The target is a phosphoesterase from [Eubacterium] infirmum, possibly just one domain of it.

Target sequence: MKILVISDTHGDIKRAVNLVNSIKAIELIIHCGDNKRDAEKLSERFPDIEVIAVNGNCDMHMGVDFTIVDTEAGDIFVTHGHDYGVGYALDGIVEEAKNYDCRAICFGHTHKPLCMVLGDVVIVNPGSLSEPRGGSKPSCAVITTEGDKLFANIVLYSTVCGVKEERRKSGNLRNMLNYSDGF

Starting nanobody, numbered sequentially along the chain: QVQLQESGGGLVQAGGSLRLSCAASGSTFGIYPMGWYRQAPGKEREFVAGITRLRVIGYADSVKGRFTISRDNAKNTVYLQMNSLKPEDTAVYYCAVVARSGFFDFSNLIGQIDYWGQGTQVTVSS

Predicted starting complex, target first:
């Protein structure tokens, strides 16, 4: 299974749309919050791809604080992270994921990409495509499951979609070569 | 049309376990999100757990860590494993189907349910 993980799009899905058009064989999109309405808009654009979201701190209503993706390679704990203090420590989110026997964690909130392994737990923050922080670049994550194996990578927007060569507009839209990605 | 048949309810002592099953027929099991809702006497029907086609799972806060939802596409069936049962878990449990694909938000589903089962009683005695 190939999973696109995004977060913290804050009302702007343009880069997310470009990523989905460029990355082949995405089966699931996980939006880690801020804002779940952006995930709804993505689902409208890509009706053949399942899209799920959790509430972020900018989502101004009651919602599910987390969800779990049950894969052959183990369970993925998905949350925004704002209620777990992920801005200064990961202890709370890791403890919660272990209570549910999860192999991996997807979270957001910080707008900074992270991909690490702590013990047997894979920890992923996709960063932000629209509002990256801390000097980071626009980014997402890709999770691939193959049997009992789980792979996670941070993917920079520029690596996949790059600078589009723009020919002078004259009424024709040229199909531009974007970066080919070997996921 | 989707038809839902629940089983596995009953009487159990506090701290005990039950496993609910919901068999779906009339449409393909693996296309639609399914879930469990419950209704105690004099209370509103509330979300318990849900699972999508791709096994994205959500739980209500009151059951997190105690209940596990799963699905078997070969048997066209969704399950709810209920452990560490409490008297407050006493309710009629309903299987539910959302006959839509795409975006799924467990927190806002009750008005979006397309098909309901008949319900199965779960009673937890102290």
């Amino acid at each position: 299974m190939k999973i696109l993980v995004i977060s913290d799009t804050h009302g702007d899905i343009k880069r997310a749309v470009n990523l989905v058009n460029s990355i082949k064989a995405i089966e699931l999109i996980i939006h880690c919050g801020d804002n779940k309405r952006d995930a709804e808009k993505l689902s409208e654009r890509f009706p053949d791809i399942e899209v799920i979201a959790v509430n972020g701190n900018c989502d101004m209503h009651m919602g599910v604080d987390f969800t779990i993706v049950d894969t052959e390679a183990g369970d993925i704990f998905v949350t925004h992270g704002h209620d777990y203090g992920v801005g200064y420590a990961l202890d709370g989110i890791v403890e919660e994921a272990k209570n549910y026997d999860c192999r991996a964690i997807c979270f957001g909130h910080t707008h900074k990409p992270l991909c690490m392994v702590l013990g047997d737990v894979v920890i992923v923050n996709p960063g932000s495509l629209s509002e990256p922080r801390g000097g980071s670049k626009p980014s997402c994550a890709v999770i691939t499951t193959e049997g009992d194996k789980l792979f996670a990578n941070i993917v920079l927007y520029s690596t996949v979609c790059g600078v589009k060569e723009e020919r002078r507009k004259s009424g024709n839209l040229r199909n531009m070569l974007n970066y080919s990605d070997g996921f | 049309q989707v038809q839902l048949q629940e089983s596995g309810g009953g009487l159990v002592q506090a701290g005990g376990s039950l496993r609910l099953s919901c068999a779906a027929s009339g449409s393909t099991f693996g296309i639609y999100p399914m879930g469990w809702y419950r209704q105690a006497p004099g209370k509103e029907r509330e979300f318990v757990a849900g699972i999508t086609r791709l096994r994205v799972i959500g739980y209500a806060d009151s059951v997190k860590g105690r209940f596990t939802i799963s699905r078997d596409n070969a048997k066209n069936t969704v399950y709810l494993q209920m452990n560490s049962l409490k008297p407050e878990d006493t309710a009629v449990y309903y299987c539910a189907v959302v006959a839509r694909s795409g975006f799924f938000d467990f927190s806002n589903l009750i008005g979006q349910i397309d098909y309901w089962g008949q319900g199965t009683q779960v009673t937890v005695s102290s």

Nothing was tested at the bench, so all structures and effects on binding are model predictions.

## Design 1: F103Y, F106Y

Replacing F103 and F106 in CDR3 with tyrosine left predicted affinity about the same. Y103 kept the packing on target A39, E40 and A53 and a backbone hydrogen bond to S43, while its contact with V51 gave way to one with S43. Y106 settled against target I52, whereas F106 had only grazed V64 and T67. Both tyrosines seemed tolerated, but the starting nanobody remained the baseline.

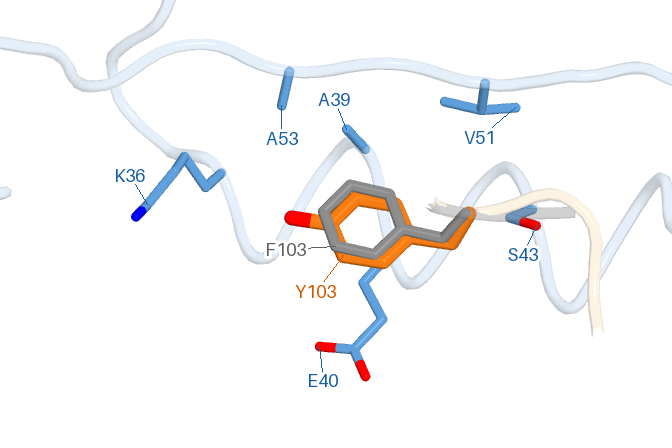
F103Y beside target A39, E40, S43 and V51, with the old side chain gray, the new one orange and target residues blue. Dashes in these pictures mark polar contacts in a single prediction; some don't hold up in repeat predictions, and the text doesn't count them.

## Design 2: V56N, F104L

V56N in CDR2 with F104L in CDR3 was computed to be strongly unfavorable. V56 had nestled among target L28, I52, T67 and V69, and F104 had formed a backbone hydrogen bond with V51. The design could not be placed reliably. Leucine can make the same backbone bond, so a polar asparagine in a mostly hydrophobic patch was the likelier problem.

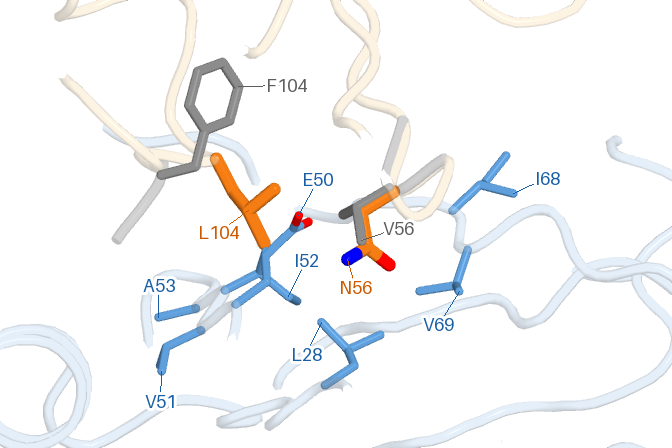
V56N and F104L, overlaid on the baseline pose, near target L28, V51, I52 and V69.

## Design 3: G102P, F106S

With G102P and F106S, both in CDR3, the nanobody was expected to be a much weaker binder. G102 had been hydrogen bonded to target V51, backbone to backbone. Proline lacks an amide hydrogen and restricts the chain, so it may have disrupted that pairing, while serine removed a ring that had made little contact. No dependable pose emerged to confirm either effect.

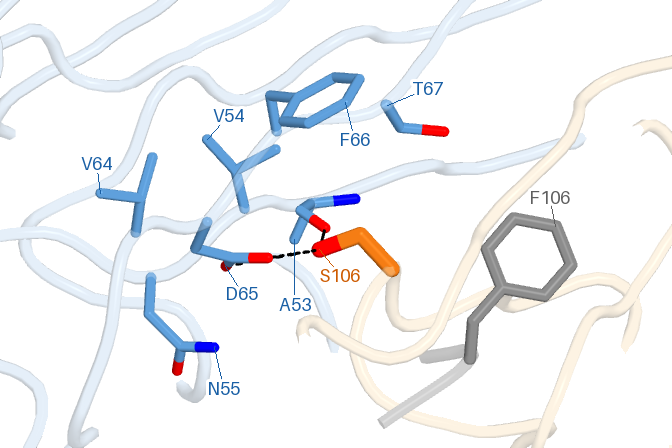
F106S near target V64, F66 and T67.

## Design 4: R55Y, V56Y

The CDR2 pair R55Y and V56Y was predicted to destabilize the complex severely. R55 had rested against target D70 and bonded to its backbone. The new binding mode was uncertain, but a tyrosine may simply be too large for the space V56 had filled between target L28, I52, T67 and V69.

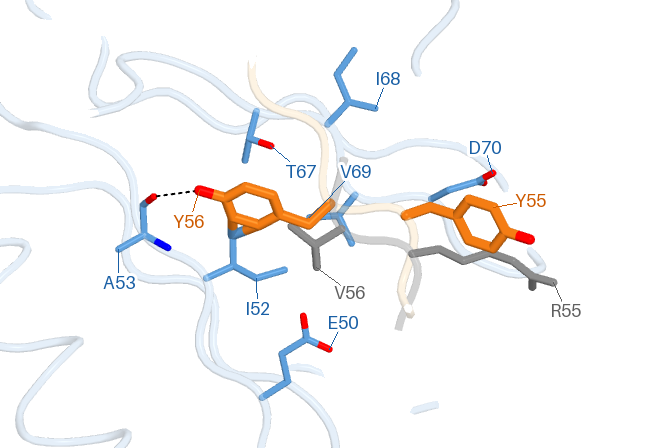
R55Y and V56Y near target I52, T67, V69 and D70.

## Design 5: R55S, S101R, F103Y, S107P

Predicted affinity was lower for R55S in CDR2 combined with S101R, F103Y and S107P in CDR3. In the baseline, R55 lay on target D70, S101 brushed P47 and S107 sat against G63. F103Y had been tolerated in design 1, which cast suspicion on the other replacements, but without a trustworthy pose none could be singled out.

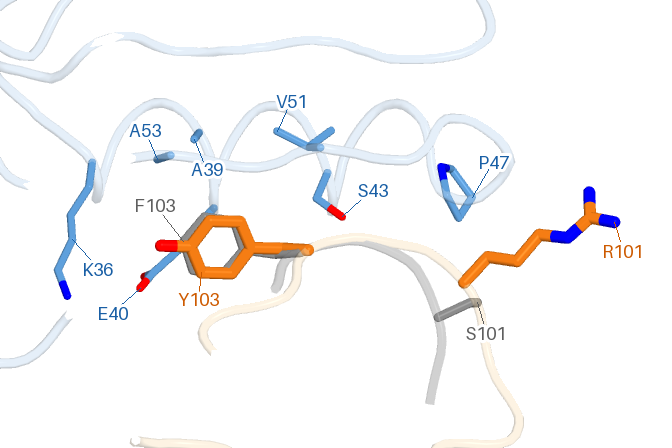
F103Y and S101R near target A39, E40, S43 and P47.

## Design 6: T52K, I57L, G102Y, D105E

Combining T52K and I57L in CDR2 with G102Y and D105E in CDR3 was computed to be highly unfavorable. T52 had hydrogen bonded to target E50, I57 and G102 had paired with the backbones of I68 and V51, and D105 had formed a salt bridge with K36. The design found no clear pose. Lysine and glutamate had suitable charges for those partners, but their extra length may have fitted poorly, and tyrosine may have crowded the glycine's site.

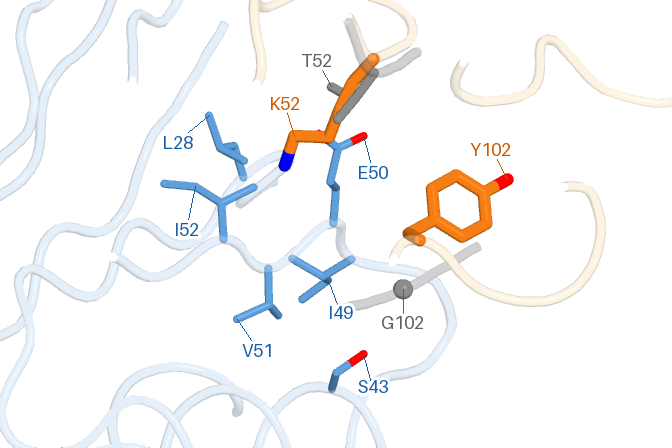
G102Y and T52K, overlaid on the baseline pose, near target S43, E50 and V51.

## Design 7: T52K, L54Y, V56T, I57N

Rewriting CDR2 with T52K, L54Y, V56T and I57N gave what was expected to be a weaker binder. L54 had packed against target E27, L28 and E50, V56 against its hydrophobic patch, and I57 against I68. Making these side chains more polar plausibly cost nonpolar packing, and the T52 hydroxyl that bonded to target E50 was gone too. The new pose was too uncertain to check this.

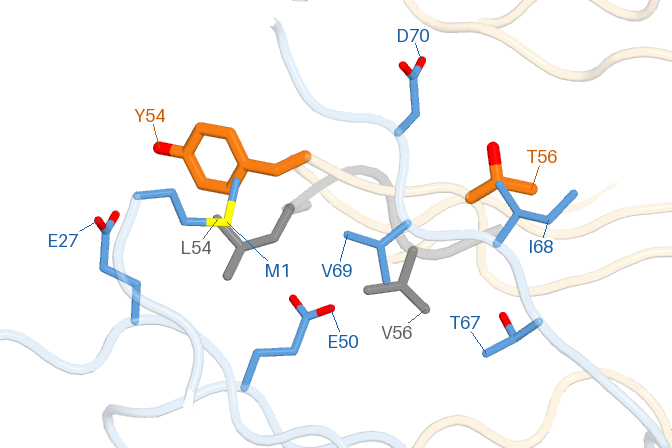
L54Y and V56T, overlaid on the baseline pose, near target E27, E50, T67 and V69.

## Design 8: F104M, S107V

F104M and S107V in CDR3 were predicted to stabilize the complex. M104 retained the backbone bond to target V51, and V107 lay against G63 as serine had. Nearby, binder F106 gained packing on target I52, while D105 stopped packing on K36 but kept its salt bridge. Flexible methionine and a more hydrophobic valine may have let the loop settle better, though their contributions could not be separated. This design became the baseline.

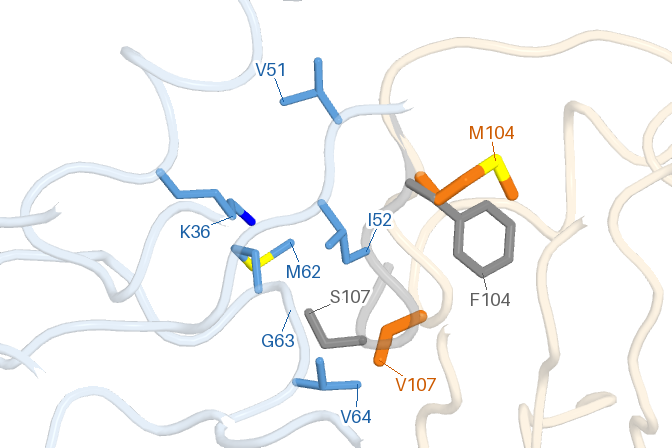
F104M and S107V near target V51, I52 and G63.

## Design 9: R55N, V98I, F103R, M104V

Predicted affinity was far lower after R55N in CDR2 plus V98I, F103R and M104V in CDR3. In the current baseline, R55 formed a salt bridge with target D70, V98 had no lasting target contact, and F103 covered K36, A39, E40, V51 and A53. No reliable pose was obtained. Arginine may have been a poor substitute for that ring, and branched valine may have disturbed the backbone bond between position 104 and target V51.

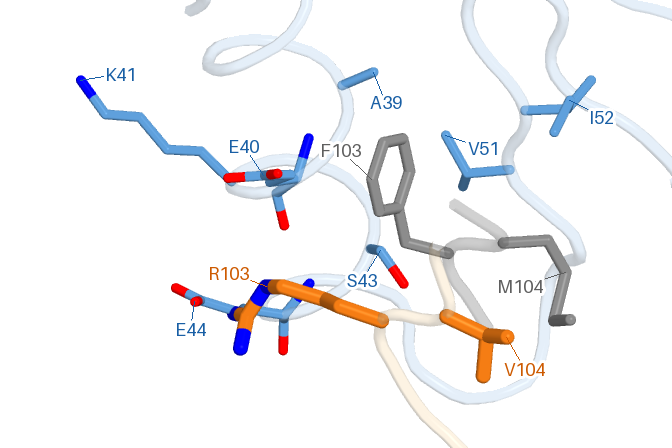
F103R and M104V, overlaid on the baseline pose, near target A39, E40, S43 and V51.

## Design 10: L54V, M104V, F106Y, V107P

L54V in CDR2, together with M104V, F106Y and V107P in CDR3, was computed to be very unfavorable. L54 had reached target M1, E27, L28 and E50, a span valine might not cover, and proline could have bent the loop where V107 met target G63. M104V and proline at 107 had each appeared in an earlier unfavorable design, but never alone, and the pose here was unresolved.

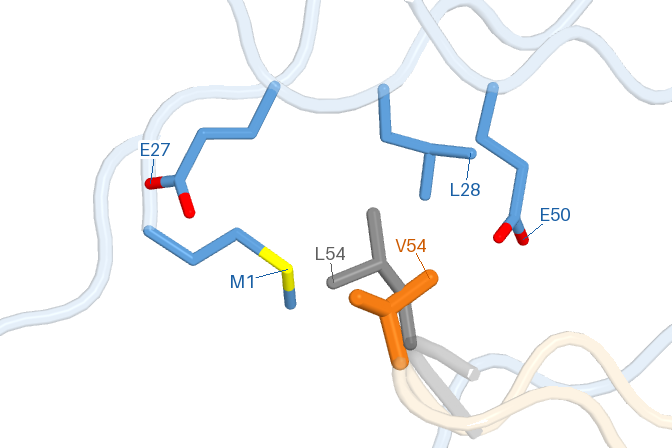
L54V, overlaid on the baseline pose, near target M1, E27, L28 and E50.

## Design 11: Y59N, F106Y

The design carrying Y59N in CDR2 and F106Y in CDR3 was expected to be a far weaker binder. Y59 had packed against target F66, and F106 against I52 and V64. Its placement was uncertain, but F106Y had been tolerated in design 1, so losing the aromatic contact with target F66 was the likelier cause. That earlier design had a different CDR3, however.

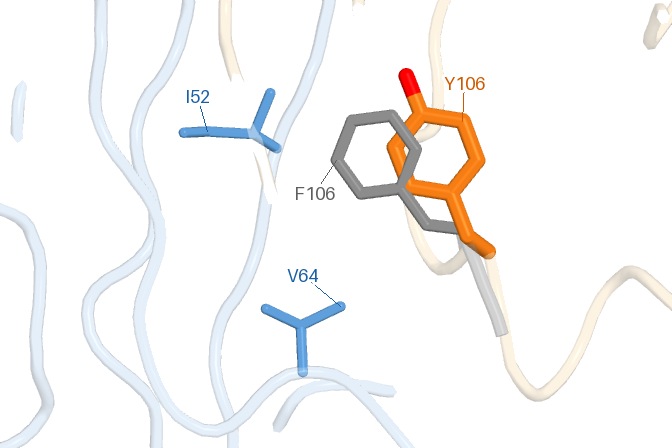
F106Y near target I52 and V64.

## Design 12: R55N, G58A, F103Y, Q112R

Predicted affinity was higher with R55N and G58A in CDR2 and F103Y and Q112R in CDR3. N55 gave up the salt bridge with target D70 but kept the packing and the bond between their backbones, suggesting that the charge was dispensable. A58 packed on target V64, which glycine had scarcely reached, while binder F106 lost its packing on V64 and I52. Y103 held on to target A39, E40, V51 and S43 but released K36 and A53. Position 112 made no steady contact before or after.

The added methyl at 58 was a plausible contributor, but no replacement was isolated. All four were carried into the new baseline.

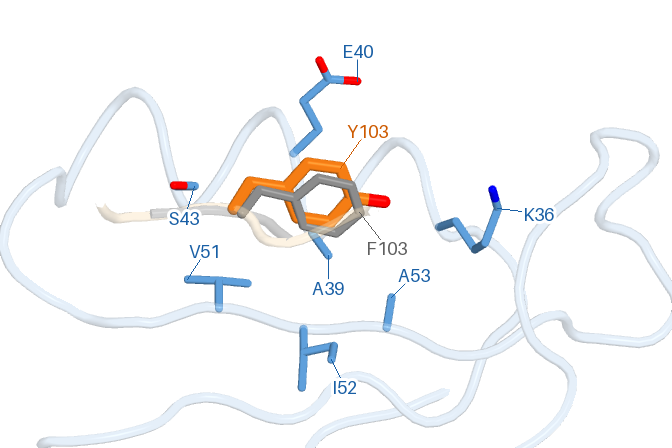
F103Y near target A39, E40, S43 and V51.

## Design 13: T52N, N108F

T52N in CDR2 and N108F in CDR3 were predicted to destabilize the complex greatly. T52 had both packed on and hydrogen bonded to target E50, and N108 had bonded to the backbone of M62. A phenylalanine side chain cannot make that bond, and asparagine may not reproduce threonine's compact fit. With no credible pose, both explanations remained inferences.

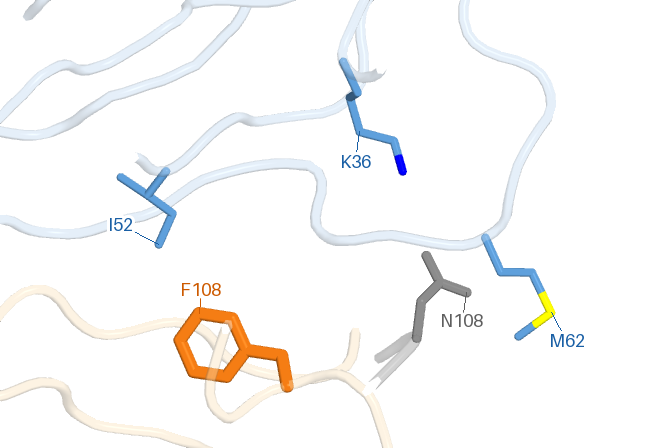
N108F, overlaid on the baseline pose, near target K36, I52 and M62.

## Design 14: A58G, Y103G, D105L, N108S

Reverting A58G in CDR2 alongside Y103G, D105L and N108S in CDR3 was computed to be strongly unfavorable. These replacements removed the methyl on target V64, the ring on A39, E40 and V51, and the charge paired with K36, and shortened the side chain bonded to M62. The design could not be positioned with confidence, probably because so many contacts were stripped at once.

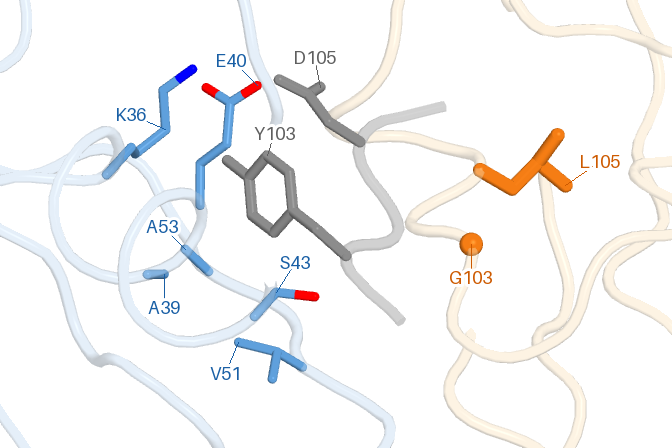
Y103G and D105L, overlaid on the baseline pose, near target K36, A39, E40 and V51.

## Design 15: R53H, N108R

With R53H in CDR2 and N108R in CDR3, predicted affinity was much lower. H53 gained a hydrogen bond to target E50, which arginine had only skimmed, and R108 traded the bond to the M62 backbone for a salt bridge with E40. Meanwhile, binder L54 lost its packing on target E27, and S101 lost a hydrogen bond to the P47 backbone. The new polar contacts apparently did not compensate, although the contacts alone hardly explain so large a drop.

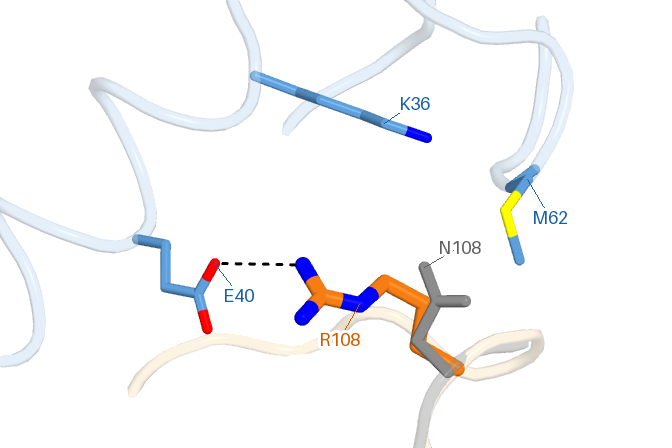
N108R near target K36, E40 and M62.

## Design 16: L54F, Y59K

The CDR2 replacements L54F and Y59K were expected to make a much weaker binder. L54 had fitted against target E27, L28 and E50, where a rigid ring may be too bulky. Lysine at 59 removed the aromatic partner of target F66, as asparagine had in design 11. No convincing pose was found.

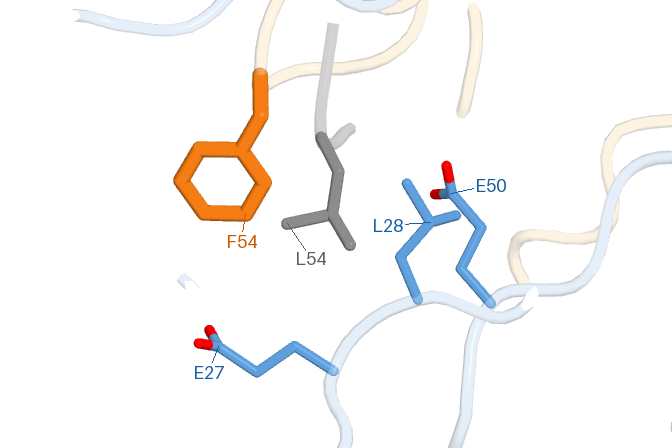
L54F, overlaid on the baseline pose, near target E27, L28 and E50.

## What the predictions favor

Design 12 was the best overall, carrying R55N, G58A, F103Y, F104M, S107V and Q112R. Its predicted affinity was far higher than the starting nanobody's, with moderate confidence in the modelled interface.

Final sequence: QVQLQESGGGLVQAGGSLRLSCAASGSTFGIYPMGWYRQAPGKEREFVAGITRLNVIAYADSVKGRFTISRDNAKNTVYLQMNSLKPEDTAVYYCAVVARSGYMDFVNLIGRIDYWGQGTQVTVSS

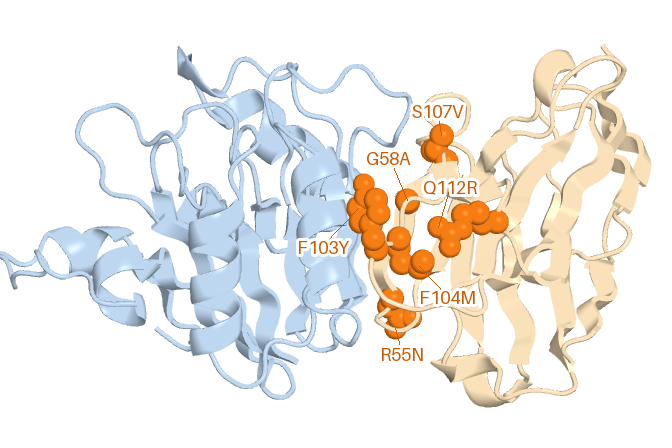
The final complex, with the target pale blue, the binder pale orange and side chains that differ from the start as orange spheres.

The predictions favor a binder that pairs with the target's backbone through both loops: positions 55 and 57 with target D70 and I68, and positions 102 and 104 with target V51. In CDR2, they favor a compact threonine at 52 for target E50, leucine at 54 against L28, and valine at 56 in the L28/I52/V69 patch. Alanine suits 58 beside target V64, and an aromatic ring suits 59 against F66. Position 55 needs no positive charge.

In CDR3, they favor glycine at 102, an aromatic ring at 103 over target A39, E40 and V51, and aspartate at 105 for K36. Methionine at 104 and valine at 107 were favorable as a pair, and asparagine at 108 supplies the bond to target M62.

The predictions argue against polar or bulky residues at 56, resizing 54, losing the rings at 59 or 103, prolines at 102 or 107, and trading established contacts for a new salt bridge. Every design changed several residues together, so these single-position preferences remain inferences.